# Fitting a helical minibinder to Dirigent protein 1

How can a small protein cover a surface where oily side chains lie among charged and polar ones? Burying nonpolar groups is favorable, but a polar group that loses its water needs a new partner. A site made of strands and loops on Dirigent protein 1, from Arabidopsis thaliana, poses this problem to a 63-residue minibinder. All structures and binding changes here are computed by a predictive model rather than measured.

Target sequence: YSTTTPYQGYKPEKFTHLHFYFHDVISGDKPTAVKVAEARPTTTLNVKFGVIMIADDPLTEGPDPSSKEVGRAQGMYASTAMKDIVFTMVFNYVFTAGEFNGSTIAVYGRNDIFSKVRELPIIGGTGAFRFARGYALPKTYKIVGLDAVVEYNVFIWH

Starting binder: SEEELVEAAFEDYFAQVSKKANKNDGYADDSELTEEERELRRALIRYIFLRFIKDDVYFFINQ

Each candidate is made from the running best, initially this starting binder, and compared with it. Substitutions always refer to the binder.

## Helix 2 against a target strand

Is the A43F candidate expected to keep, gain or lose binding?

Prediction: It is likely to lose a great deal. The binder's A43, on helix 2, rests its methyl group against I143 in a target strand. With phenylalanine there, the model cannot place the binder reliably, so there are no new contacts to read. A reasonable inference is that the ring needs more room than this spot offers. A43 stays.

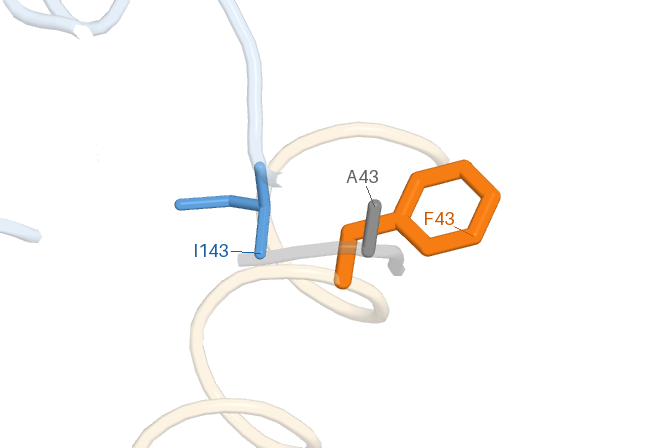
A43F beside target I143, with the old side chain in gray, the new one in orange and the target in blue. In every panel, a dashed line is a polar contact in that particular model; the text goes by what most predictions agree on, which may be fewer bonds.

## Along the target's loops

Suppose we introduce K20H and Y27S. What happens to binding?

Prediction: Binding decreases. On helix 1, the binder's K20 forms a salt bridge with target D84 and a hydrogen bond to the backbone of target K83. Histidine, shorter and usually uncharged, hydrogen bonds to D84 but makes neither original interaction. In the binder's loop, Y27 only grazes target K116, and serine finds no lasting partner. The lost charge pair is a plausible cause, though the substitutions are not tested separately. Neither is kept.

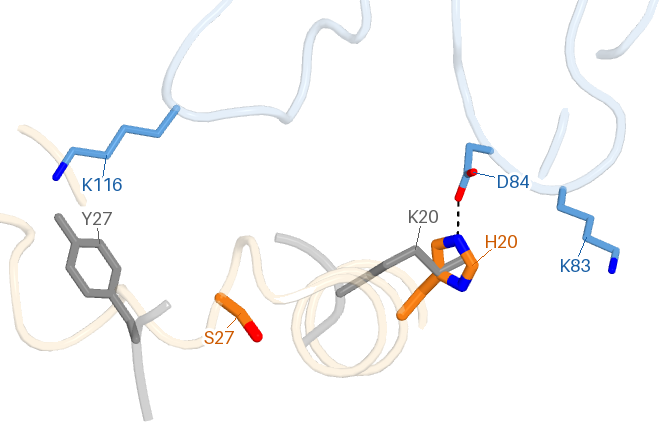
K20H and Y27S with target K83, D84 and K116.

Does the Q16M candidate bind less well than the running best?

Prediction: No, about as well. The binder's Q16, on helix 1, hydrogen bonds to N46 in a target loop. Methionine gives up that bond and lies against the same residue, suggesting that either kind of contact serves. The starting binder remains the running best.

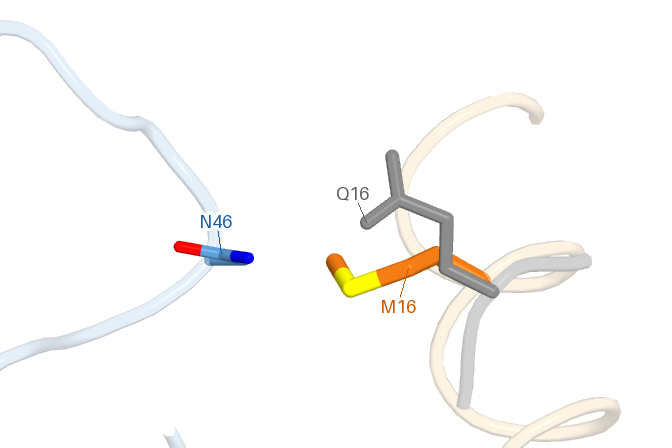
Q16M next to target N46.

With N24V and I48V together, should we expect binding to be kept, gained or lost?

Prediction: A slight gain is likely. Binder position 24, on helix 1, has no persistent target contact as either asparagine or valine. On helix 2, I48 touches target I85, I113 and F114; the smaller valine retains I85 and F114, while the binder's R51 picks up target L146. Trimming the side chain may let the helix settle differently, but neither substitution can be credited alone. Both enter the running best.

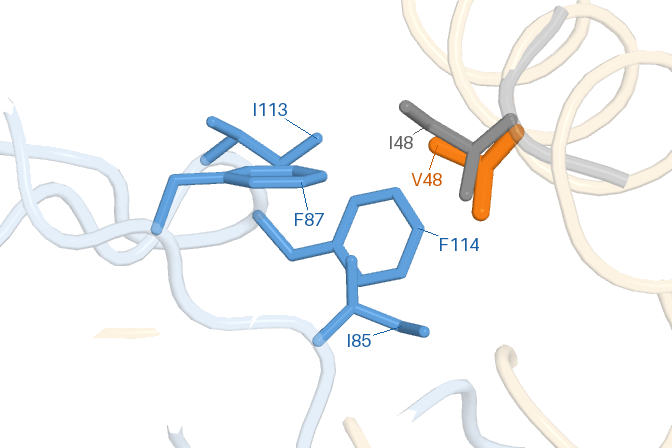
I48V among target I85, F87, I113 and F114.

## The middle of helix 2

What happens to binding if we now introduce Y47M?

Prediction: Binding increases. Tyrosine and methionine at this helix 2 position both lie against target I143, L146, D147 and A148, so the partners alone do not explain the gain. A flexible, unbranched chain may follow this surface better than a rigid ring. Elsewhere, binder Y13 gains target I85 and binder A21 gains target F114, while binder Y27 lets go of target D112. M47 is carried forward.

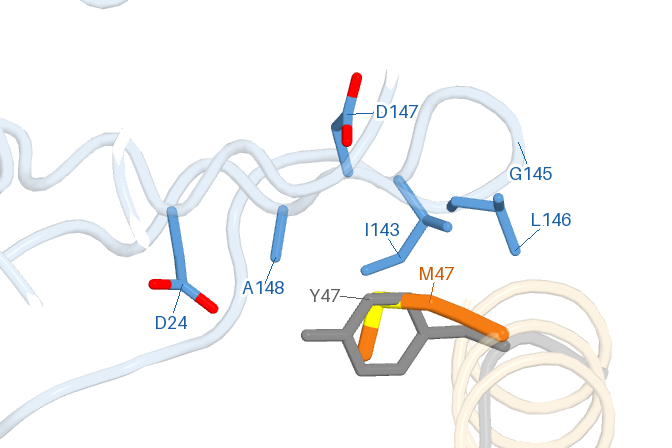
Y47M with target I143, L146, D147 and A148.

Does a candidate carrying Y13L and M47S bind less well than the running best?

Prediction: Yes, far less well. On helix 1, Y13 rests on target N46 and I85, which leucine scarcely reaches. Serine at binder position 47 hydrogen bonds to the backbone of target L146 but gives up methionine's broad packing. The new bond apparently cannot repay the losses, although their shares cannot be separated. Y13 and M47 stay.

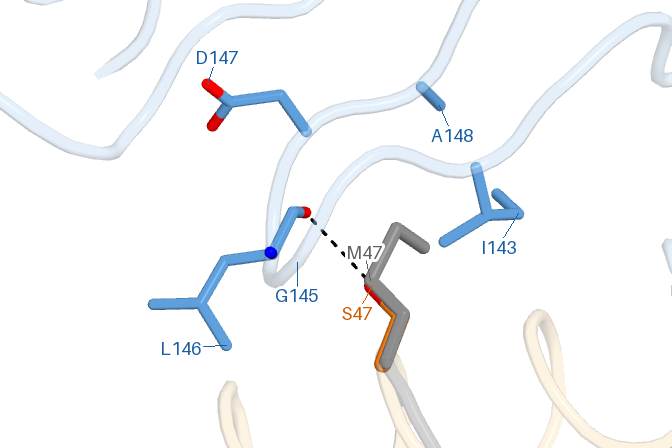
M47S facing target I143 and the stretch from G145 to A148.

## The edges of the interface

Would F59Y with F60L keep, gain or lose binding?

Prediction: It is likely to keep it. Near the end of helix 2, tyrosine meets target P41 as F59 does. The binder's F60 covers target P41, T42, T43 and L45, whereas leucine reaches only T43 and L45. This edge seems to tolerate some loss of coverage. The running best is unchanged.

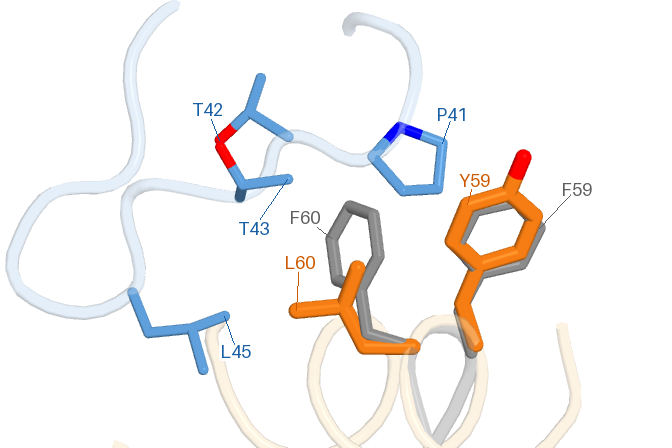
F59Y and F60L along target P41, T42, T43 and L45.

Now take A21M and D25T, both on helix 1. What happens to binding?

Prediction: Binding stays about the same. Methionine touches target F114, as alanine does. The binder's D25 hydrogen bonds to target S115 and the backbone of K116, while threonine simply leans on K116. New contacts, including a salt bridge from binder K20 to target D112, may compensate. Neither substitution is adopted.

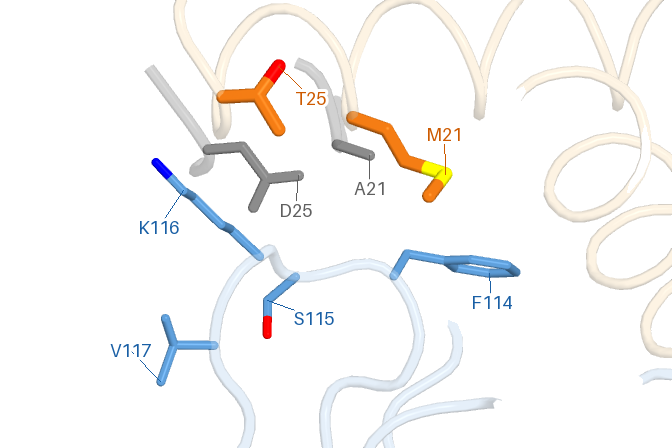
A21M and D25T near target F114, S115, K116 and V117.

Does the candidate with A21V and Y58E bind less well than the running best?

Prediction: No, about as well. Valine preserves the contact between binder position 21 and target F114, so this spot seems to accept several sizes of nonpolar side chain. Position 58, on binder helix 2, stays out of regular contact as tyrosine or glutamate, which may be why the added charge is tolerated. The running best stands.

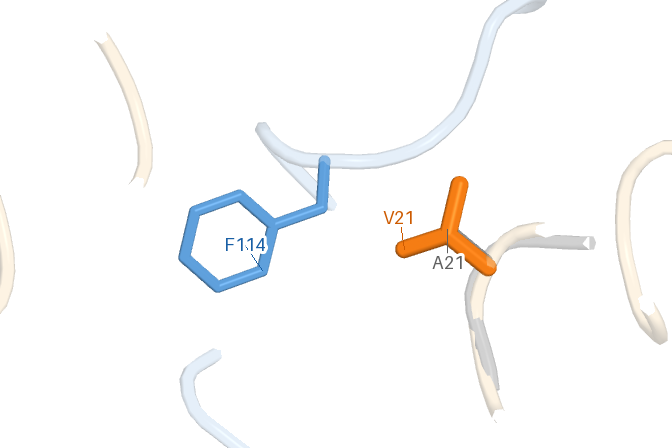
A21V against target F114.

## The later turns of helix 2 and the neighboring loop

Are R51I and I53Y together expected to keep, gain or lose binding?

Prediction: A large loss is likely. The binder's R51 forms a salt bridge with target D24, hydrogen bonds to target Y77 and the backbones of D24 and L146, and lies against I26 and L146. Isoleucine retains I26 and makes a backbone hydrogen bond to target K35, but its side chain cannot supply that polar network.

At binder position 53, tyrosine exchanges contact with target I85 for the target loop from L45 to K48, where it bonds to the backbone. Losing arginine's network is a persuasive explanation, but the bulky tyrosine may also contribute. Both substitutions are dropped.

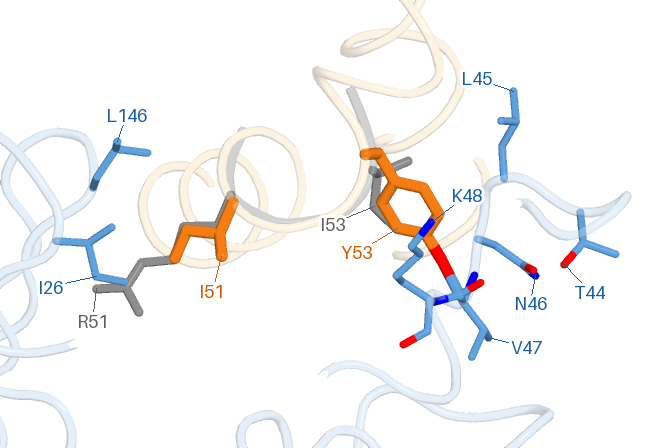
R51I and I53Y with target I26, L146 and the loop from T44 to K48.

If we combine Q16M with F60L, what happens to binding?

Prediction: Binding holds roughly steady. Methionine loses glutamine's hold on target N46 and only brushes L45. Leucine skims target T43 and N46 in place of phenylalanine's fuller coverage of that loop. These peripheral contacts appear to be negotiable, and the running best stays as it is.

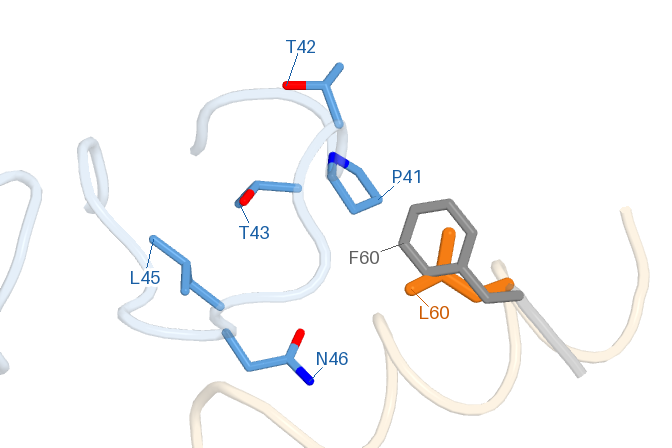
F60L beside target P41, T42, T43, L45 and N46.

Does the candidate with L50R and D56Y bind less well than the running best?

Prediction: Yes, much less well. Arginine at binder position 50 still touches target L146, but brings a charge to a nonpolar neighbor. The binder's D56 touches target P41 and pairs with the charge of target K48. Tyrosine keeps P41, adds target V47, and hydrogen bonds to target E38 and the A39 backbone, yet the salt bridge is gone. Either change in charge could be costly, as could the added bulk. Neither substitution is kept.

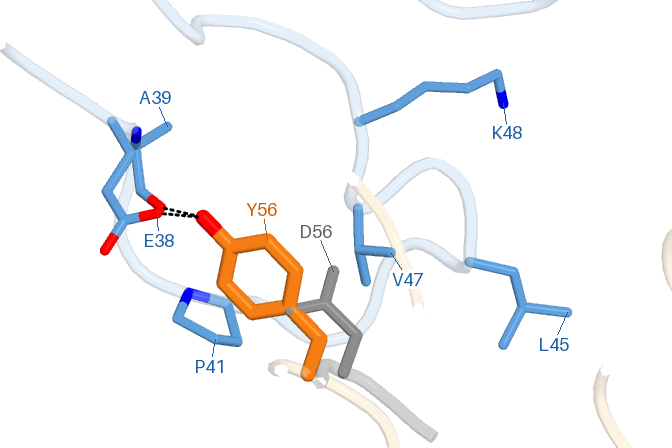
D56Y amid target E38, A39, P41, V47 and K48.

## Packing surfaces on both helices

Should M47F with V48I keep, gain or lose binding?

Prediction: It is likely to lose binding. Phenylalanine meets the same target residues as methionine: I143, L146, D147 and A148. Isoleucine adds target F87 and I113 to valine's I85 and F114, so touching more residues does not ensure a better fit. The result agrees with the earlier gains on moving away from a ring and an isoleucine here, without isolating either. The binder keeps M47 and V48.

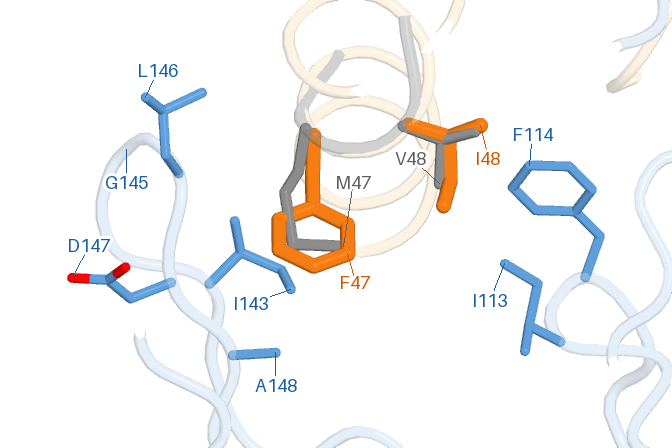
M47F and V48I with target I113, F114, I143 and G145 to A148.

What happens when Q16M alone is made in the present running best?

Prediction: Binding stays about level. Methionine again trades the hydrogen bond to target N46 for simple contact, with little net effect, as in the starting binder. This candidate is not adopted.

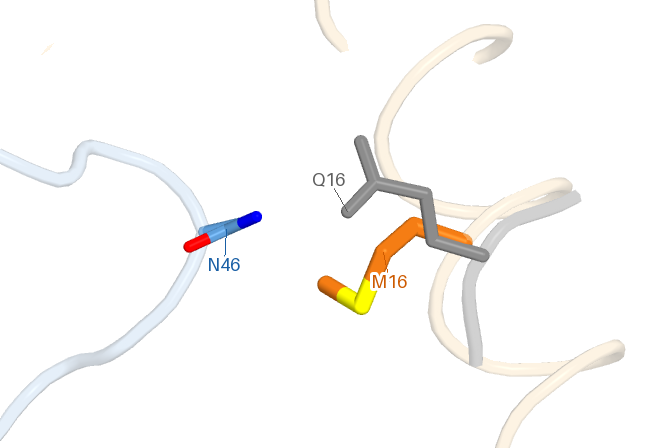
Q16M alongside target N46.

Does Q16M paired with I45A bind less well than the running best?

Prediction: No, it binds slightly better. In place of glutamine's bond to target N46, methionine now nestles against target N46, V47 and I85. On helix 2, alanine maintains isoleucine's contact with target F114. Since Q16M alone changes little in this background, I45A appears to matter, by itself or in cooperation with methionine. Less bulk against F114 may allow a small repositioning. Both substitutions are carried forward.

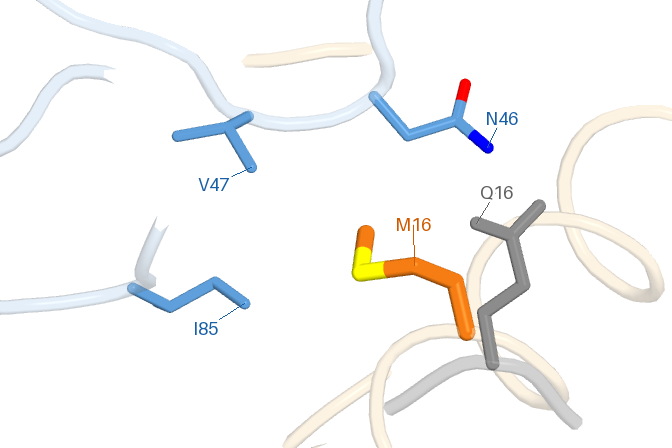
Q16M with target N46, V47 and I85.

Would L50Y and F52Y, both on helix 2, keep, gain or lose binding?

Prediction: They are likely to keep it. Tyrosine at binder position 50 makes only glancing contact with target L146, where leucine sits firmly. At binder position 52, the ring still meets target K48, V51, M53 and F87, though no longer K35. Preserving most of that packing may be enough. Neither substitution is adopted.

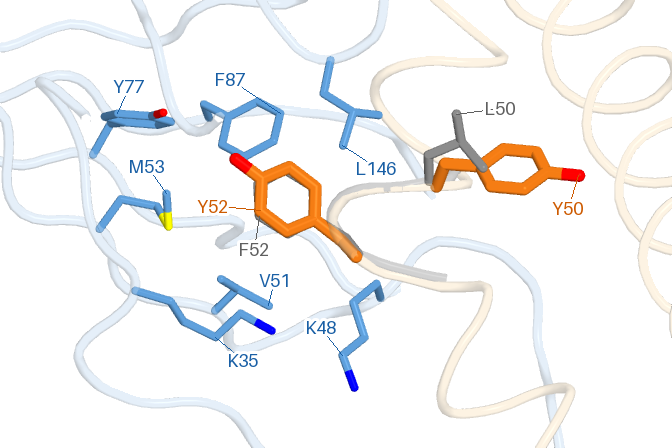
L50Y and F52Y near target K35, K48, V51, M53, F87 and L146.

## The whole interface

The best design overall carries Q16M, N24V, I45A, Y47M and I48V. It is predicted to bind far better than the starting binder, with a confidently modelled interface.

Final binder: SEEELVEAAFEDYFAMVSKKANKVDGYADDSELTEEERELRRALARMVFLRFIKDDVYFFINQ

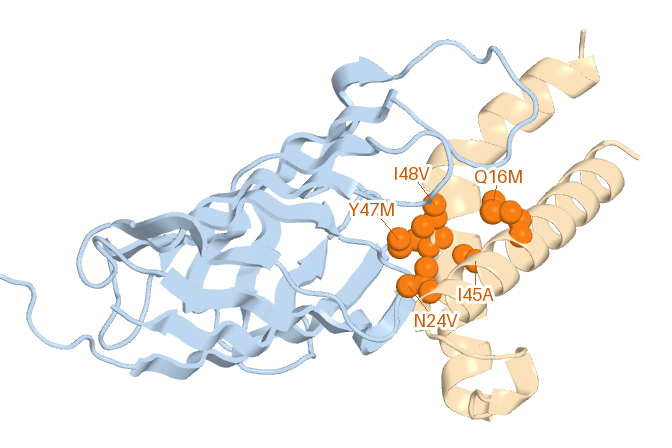
The final complex, with the target in pale blue, the binder in pale orange and side chains that differ from the start as orange spheres.

What, then, does this target want? The predictions favor a helix 2 with modestly sized nonpolar side chains at its center: alanine at binder position 43 against target I143, flexible methionine at 47 along target I143 and L146 to A148, and alanine at 45 and valine at 48 beside target F114. The last two are supported only by paired substitutions.

The favored designs also retain an aromatic ring at binder position 52 and keep charges matched: binder K20 with target D84, binder R51 with target D24, and binder D56 with target K48. Every candidate that replaces one of these charged residues is predicted to bind less well, although each also carries a second change.

Binder positions 16, 21, 25 and 58 to 60 tolerate the alternatives tried, with methionine at 16 favored in the company of A45. The predictions argue against a large ring at binder position 43, against a ring or a small polar residue at 47, and against trading a salt bridge for extra surface contact.